# Varying a minibinder against a PIG-L family deacetylase

The target was a PIG-L family deacetylase from Methanopyri, and its partner was an 83-residue minibinder.

Target sequence: MIVMTVFAHPDDMEVHCGGTVRKLSSAGHRVIEVIMSKGNNGGDEEVREREAIEGAKCLGVDRVEFLNHEDGRISVDPESIDAVRALISKFEPDVVFTHSPNDTHQDHRRTFRIVTSAVSKFPEVTVLMGEGPSTVGFQPVVYVDVTDVLEKKLEAVRVHRSQVERGAISEEMVMKTAEFRGMEIGVKYAEAFEAFRISGSLLLG

Starting binder: GRERRVQRGGRDSIVVIDEDFLPLRLQLAGLSFTLTEEEIAELKSLPREELRRRALELYREALEANADEFPEALEEFRRLARQ

Predicted complex (target, then binder):
């Protein structure tokens, strides 16, 4: 399979679905990470870029694509939608992971709108939404046991040293979220996802 | 062992998947069906296109066998399988 992640800022993929990404890459699936913004409100743009590449390598991501929106200013417009659509056309993912629309961060909500608009031309693409610190009212339906990869997820989160040191992300919160979702399915750690679209050709065989 | 594949489940619709998007457990409208280790091994040994057909057969059989008590689960499954 080809899997694409589309998240607003550096570190979002690792936080929202890093365990699942590690499992997918370890199983031989190709993972393409798309990052919408530079993350430059959270630190030096070049530092954030290097951390994103290092985190991606930790999780076995094949390719990182930067769309270079200004942090806090991701725009839902034809140019932004066409940029994501071009990547979907180029890489032909079977699955896209992105933000939930139920999120207090404007860039996360706008990323969801861009992604779901872009996939309207690709009805066979499964679209799943992960949770993070700003996600609210999350109602997951898809679960992945990440017990054996949680340490690798936490390692990939720690790679974002600029964000950990300033307290922008918390390893403890990431671990406790995974522990809570694990309890819901009887495993130690899980990642949980909402679904915008589940392709029957993918999920039910 | 894994003798109990079909049992009464919670009301929430959930699916537990593995690294190949194989649905290891499917819960729909109060019916829960969990694949055995042997079934998982069989499905993972199949080509991807055959995996879909075989997985659908297993779930359809379980849902049809319980349709008297869980008719909504079978209907939801049919809707998902047509996508």
């Amino acid at each position: 399979m080809i899997v694409m992640t589309v998240f607003a800022h550096p570190d979002d993929m690792e936080v929202h679905c890093g365990g699942t990404v590690r499992k997918l890459s370890s199983a031989g699936h190709r993972v393409i990470e798309v990052i919408m913004s530079k993350g430059n409100n959270g630190g030096d743009e070049e530092v954030r870029e290097r951390e994103a590449i290092e985190g991606a390598k930790c999780l076995g991501v094949d390719r990182v694509e930067f769309l270079n929106h200004e942090d806090g200013r991701i725009s839902v417009d034809p140019e932004s939608i066409d940029a994501v659509r071009a990547l979907i056309s180029k890489f032909e993912p079977d699955v896209v992971f992105t933000h939930s629309p139920n999120d207090t961060h404007q860039d996360h909500r706008r990323t969801f709108r861009i992604v779901t608009s872009a996939v309207s031309k690709f009805p066979e693409v499964t679209v799943l939404m992960g949770e993070g610190p700003s996600t609210v009212g999350f109602q997951p339906v898809v679960y992945v046991d990440v017990t054996d990869v949680l340490e690798k997820k936490l390692e990939a989160v720690r790679v974002h040293r600029s964000q950990v040191e300033r307290g922008a992300i918390s390893e403890e919160m990431v671990m406790k979220t995974a522990e809570f979702r694990g309890m819901e399915i009887g495993v130690k750690y899980a990642e949980a996802f909402e679904a915008f679209r589940i392709s029957g050709s993918l999920l039910l065989g | 062992g894994r003798e109990r594949r079909v049992q009464r489940g919670g009301r929430d619709s959930i699916v537990v998947i593995d690294e190949d998007f194989l649905p290891l457990r499917l819960q729909l409208a109060g019916l829960s069906f969990t694949l055995t280790e042997e079934e998982i091994a069989e499905l993972k040994s199949l080509p991807r296109e055959e995996l879909r057909r075989r997985a659908l057969e297993l779930y359809r059989e379980a849902l049809e066998a319980n349709a008297d008590e869980f008719p909504e689960a079978l209907e939801e499954f049919r809707r998902l399988a047509r996508q």

The site included a target strand spanning V141 to V144, a hydrophobic pocket around L24, V95 and F97, and the C-terminal stretch around L204. The starting binder paired its second strand with that target strand, while the following loop and its helices covered neighboring surfaces.

Every structure and binding outcome here was computed, not measured. Each candidate was made from the best design so far, the parent sequence, and compared with it. All mutations were in the binder.

## Candidate 1: P23I/R25A

Binder loop residue P23 only grazed target L203, while R25, on the third strand, rested against target I185. Predicted binding with P23I/R25A worsened sharply, and the pair was dropped. No reliable pose emerged. Losing proline's rigidity or arginine's contact could have been responsible.

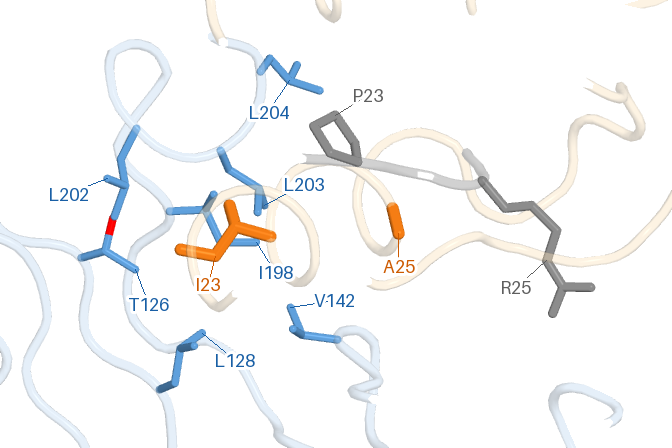
P23I/R25A overlaid on the parent pose near target L128, V142 and L203, with old side chains gray, new ones orange and target residues blue. Each close-up shows one of several predicted models, with close polar atoms joined by dashes; the text follows the consensus of the predictions, so the two can differ.

## Candidate 2: D12R

D12, in the loop before the binder's second strand, had no consistent contact with the target. After D12R, modeled binding was greatly improved, and this became the parent sequence.

R12 formed a salt bridge with target E184 and hydrogen bonds to target Y143 and the P140 backbone, although binder V15 lost its packing against target V142. Arginine's length and positive charge probably let it use partners that a short, acidic aspartate could not.

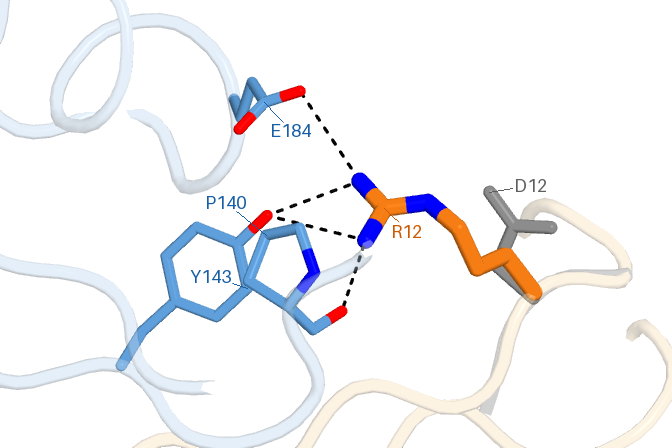
D12R with target P140, Y143 and E184.

## Candidate 3: E19I/E76Q

Binder loop residue E19 lay against target K23 and A27 and made a backbone hydrogen bond to H29. E76, in the third helix, had no lasting target contact. The E19I/E76Q binder was a far weaker predicted hit than the parent sequence and was discarded. It could not be placed with confidence. A branched hydrocarbon may suit the surface beside a lysine poorly, though E76Q could also have contributed.

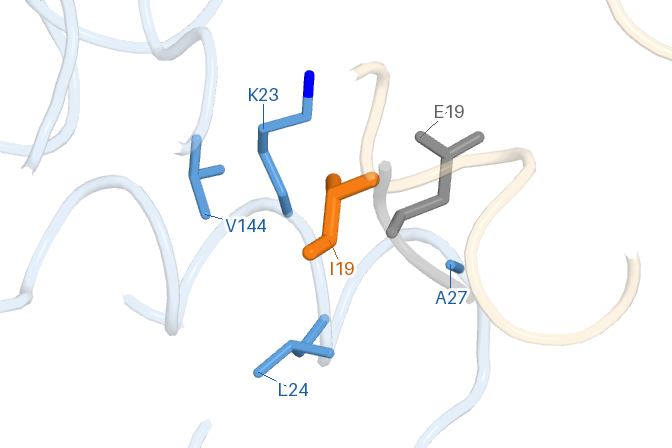
E19I with target K23, L24, A27 and V144.

## Candidate 4: I17A/Q83H

On the binder's second strand, I17 packed against target V142 and V144 and paired its backbone with Y143. The terminal Q83 brushed target R197, I198 and S199. I17A/Q83H made predicted binding weaker and was not kept.

A17 preserved the backbone bond but lost the packing, and H83 found no steady partner. Alanine was probably too small to cover the target valines.

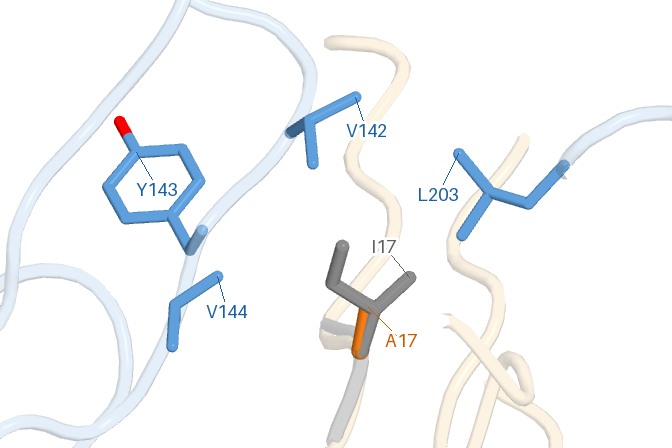
I17A with target V142, Y143, V144 and L203.

## Candidate 5: R25A/Q83R

Binder R25 now hydrogen-bonded to the backbone of target I185, while Q83 still skimmed target R197 to S199. Applied to this parent, R25A/Q83R yielded a much looser binder in the prediction, so the parent stayed. There was no dependable pose to inspect. The shared mutation with candidate 1 cast suspicion on R25A without isolating it.

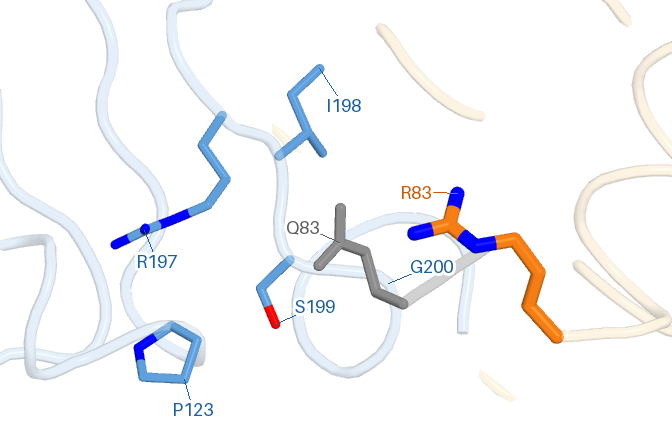
Q83R overlaid on the parent pose near target R197, I198, S199 and G200.

## Candidate 6: D20Q/F21Y

Binder loop residue D20 hydrogen-bonded to target H29, and F21 nestled among target M1, L24, V95, F97, L128, L202 and L203. The computed effect of D20Q/F21Y was a large drop in target engagement, and the pair was rejected.

The binder's placement was uncertain. Tyrosine's hydroxyl may be costly to bury in such a greasy pocket, and glutamine may have disturbed the H29 bond.

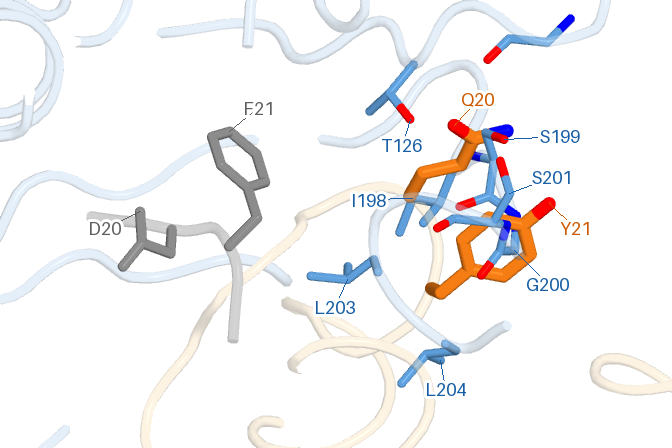
D20Q/F21Y overlaid on the parent pose near target T126, I198, L203 and L204.

## Candidate 7: F21G

This mutation removed the binder's F21 ring from that same hydrophobic pocket and changed nothing else. Predicted binding with F21G worsened greatly, so phenylalanine stayed. No convincing pose remained, but the loss could be assigned to this position. Glycine presumably left the pocket empty and may also have loosened the loop.

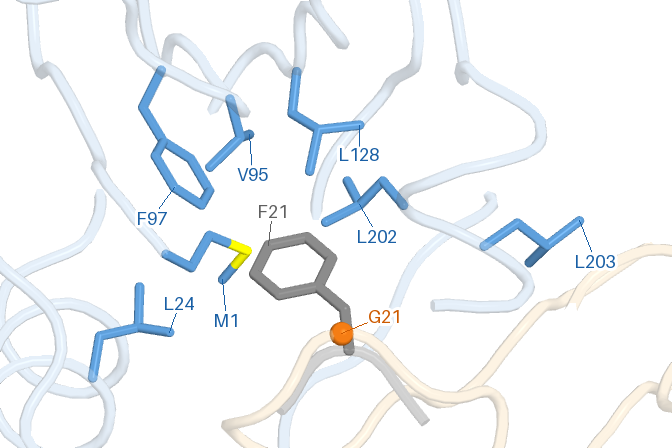
F21G with target M1, L24, V95, F97, L128, L202 and L203.

## Candidate 8: V15I/L56R

Binder V15, on the second strand, shared backbone hydrogen bonds with target V141 and Y143. L56, on the second helix, leaned against target L204 and G205. After V15I/L56R, modeled binding was improved, and both mutations entered the parent sequence.

I15 kept the strand pairing and added packing against target V141 and L204. R56 retained leucine's contacts and hydrogen-bonded to the target G200 backbone. Both larger side chains apparently offered useful reach, so either could account for the gain.

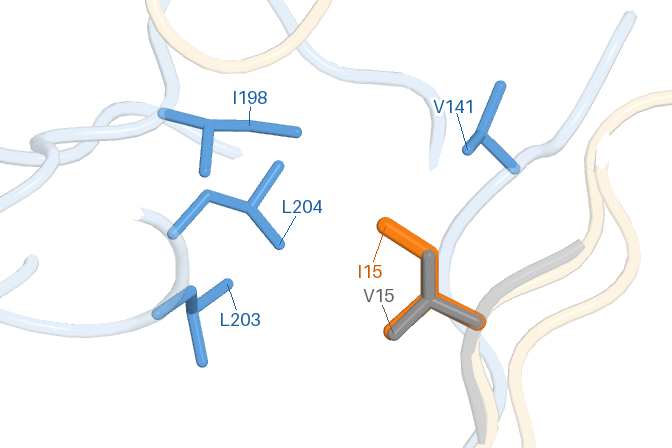
V15I with target V141, I198, L203 and L204.

## Candidate 9: S13L/R56H

Binder loop residue S13 made glancing contact with target P140 and V141, while R56 engaged target G200, L204 and G205. The S13L/R56H binder was a comparable predicted hit to the parent sequence, which was retained.

L13 settled against target V141, and H56 replaced arginine's contacts with a hydrogen bond to the target L204 backbone. Binder F21 lost contact with target L203, and binder Q83 lost a backbone bond to target I198. Gains and losses may have canceled out.

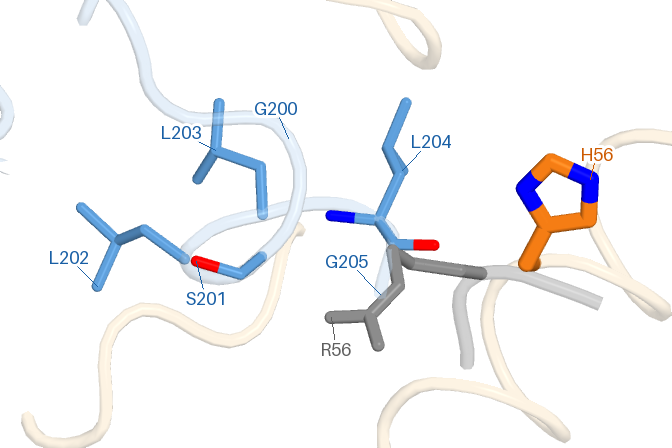
R56H with target residues G200 through G205.

## Candidate 10: F33V/L63F

Neither F33, on the binder's fourth strand, nor L63, on its second helix, consistently touched the target. F33V/L63F made predicted binding stronger and became part of the parent sequence.

The new residues made no steady target contact either. Elsewhere, binder I15 and L80 gained packing against target L203, and binder R52 against target G205. Binder A81 lost its contact with target L204, and Q83 its bond to target I198. Altered packing within the binder may have adjusted the fit, but the contacts did not establish a cause.

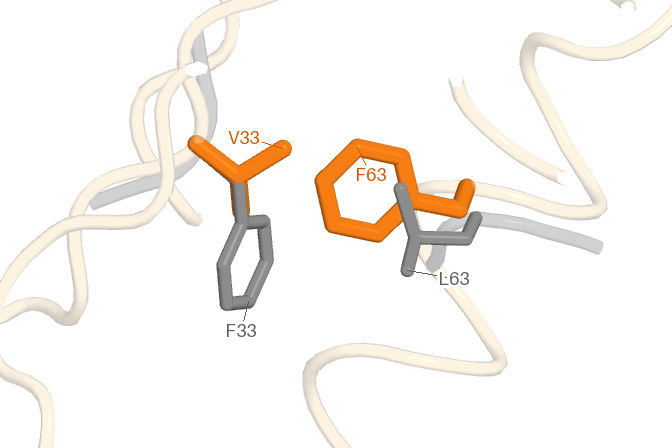
F33V/L63F, with no target residue close enough to be drawn.

## Candidate 11: E19L/D20E

Binder E19 still lay against target K23 and A27, and both its backbone and D20 hydrogen-bonded to target H29. E19L/D20E was predicted to yield a much looser binder and was set aside. No trustworthy pose was found. As in candidate 3, a hydrophobic residue at 19 may have been unsuitable, or the longer acid at 20 may have fitted H29 poorly.

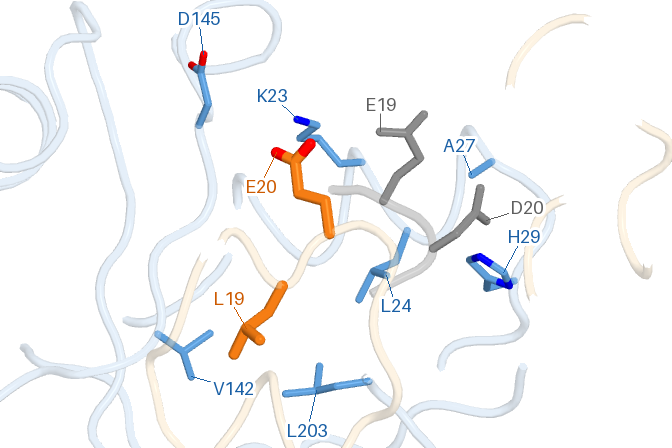
E19L/D20E overlaid on the parent pose near target K23, A27 and H29.

## Candidate 12: I15E

Binder I15 paired with the backbones of target V141 and Y143, and its side chain touched target V141 and L203. The modeled effect of I15E was a steep reduction in target engagement, so isoleucine remained.

E15 kept the backbone bonds but lost the packing, and binder R52 lost its hydrogen bond to the target S201 backbone. Placing a charge among hydrophobic side chains probably carried a cost that strand pairing could not offset.

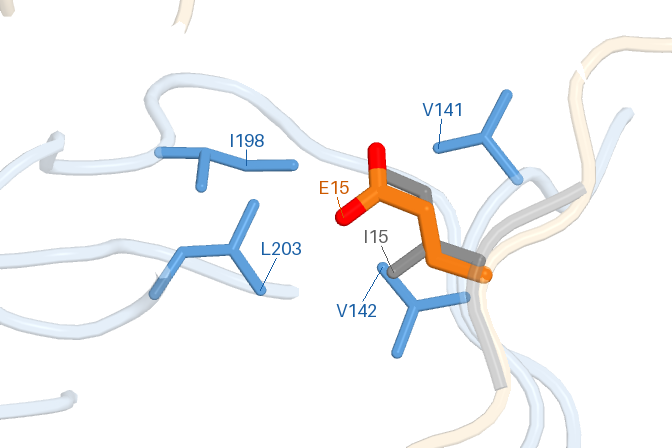
I15E with target V141, V142, I198 and L203.

## Candidate 13: I17V/T34E

Binder I17 covered target V142 and V144, whereas T34, on the fourth strand, had no regular target partner. Predicted binding with I17V/T34E held about level, and the parent sequence stayed.

V17 kept the target V142 contact and the Y143 backbone bond but no longer reached V144. E34 made no steady contact. Unlike alanine, valine seemed to preserve enough branched, hydrophobic bulk.

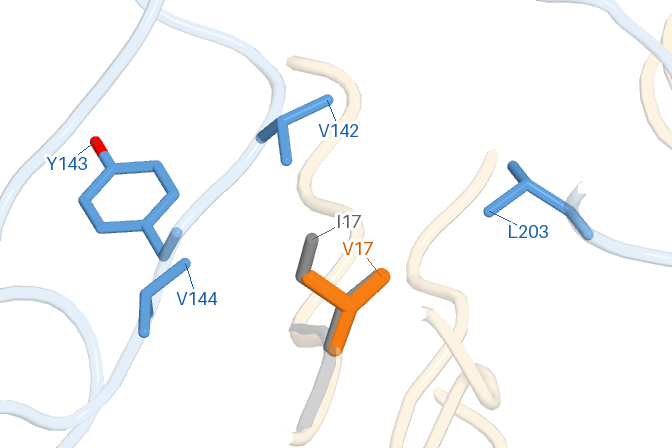
I17V with target V142, Y143, V144 and L203.

## Candidate 14: I17V/R56K

The same shortening of I17 came with a change to binder R56, which touched target L204 and hydrogen-bonded to the G205 backbone. After I17V/R56K, computed binding was essentially unchanged, and neither mutation was adopted.

V17 behaved as before, and K56 kept only the L204 packing. Binder R52 moved its hydrogen bond from the backbone of target S201 to that of L203, while binder E19 lost contact with target K23. The particular bond made by R56 appeared dispensable.

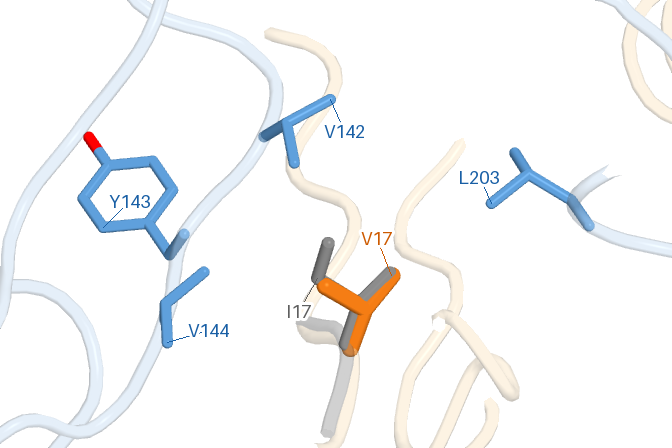
I17V beside target V142 through V144 and L203.

## Candidate 15: S13P/Q83R

Binder S13 lightly touched target P140 and V141, and Q83 now shared a backbone hydrogen bond with target G200. The S13P/Q83R binder was predicted to be about as good a hit as the parent sequence, which stayed in place.

P13 packed against target V141, and R83 kept the G200 bond, which did not involve its side chain. This apparent tolerance of Q83R pointed further toward R25A as the trouble in candidate 5.

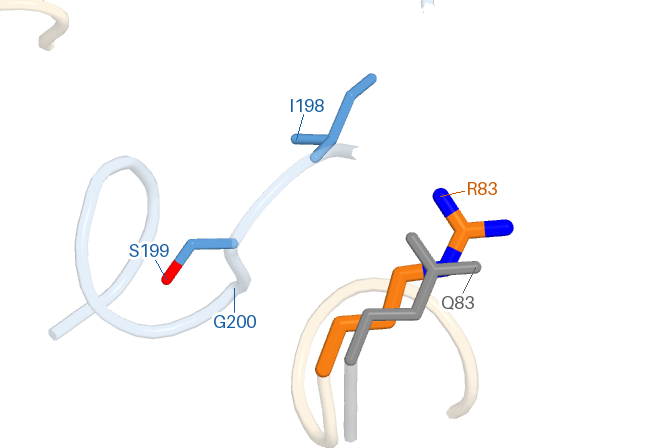
Q83R with target I198, S199 and G200.

## Candidate 16: R48Y/R52E

On the binder's second helix, R48 grazed target M1, H29 and L202. R52 hydrogen-bonded to the target S201 backbone and lay along L202, L204 and G205. R48Y/R52E made predicted binding far weaker and was dropped.

Y48 only brushed target S201, and E52 retained just the L204 contact. Binder P23 gained packing against target L204, but binder F77 and L80 lost theirs, and R56 lost its bond to target G205. Glutamate cannot donate hydrogen bonds to backbone carbonyls as arginine can, which may have unsettled this region, though Y48 could share the blame.

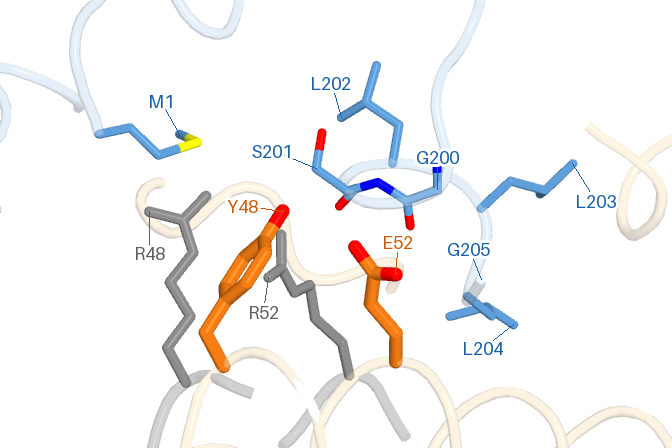
R48Y/R52E with target M1 and G200 through G205.

## The final design

Candidate 10 was the best overall, carrying D12R/V15I/F33V/L56R/L63F. Its predicted binding was far better than the starting binder's, and its interface was modeled with confidence.

Final binder: GRERRVQRGGRRSIIVIDEDFLPLRLQLAGLSVTLTEEEIAELKSLPREELRRRARELYREAFEANADEFPEALEEFRRLARQ

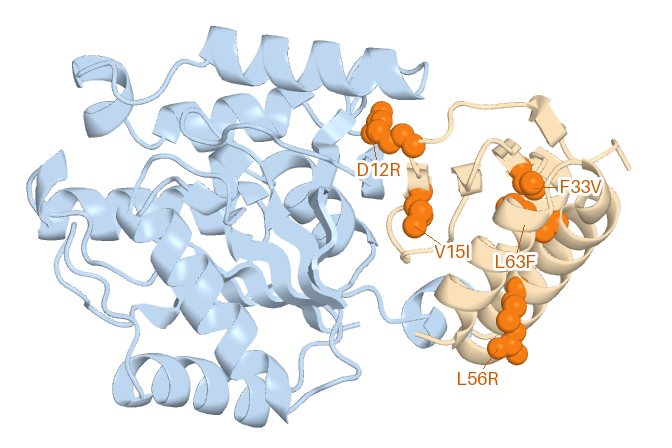
The final complex, with the target pale blue, the binder pale orange and side chains that differ from the start as orange spheres.

## What this target wants from a binder

The predictions favored a binder strand paired with target V141 and Y143, with branched hydrophobic side chains: isoleucine at 15, and isoleucine or valine at 17. Single mutations supported phenylalanine at binder position 21 for the hydrophobic pocket and arginine at 12 to reach target E184.

Paired mutations suggested keeping binder E19 and D20 near target H29, R25 by target I185, and R52 along the target's C-terminus, where binder F77 and L80 added hydrophobic packing. Binder positions 13, 56 and 83 were more forgiving, and the V33/F63 pair helped without steady target contact.

The predictions argued against removing the ring at 21 or placing an acid at 15. With less certainty, they also disfavored tyrosine at 21, alanine at 17 or 25, hydrophobic replacements at 19, and charge reversal at 52.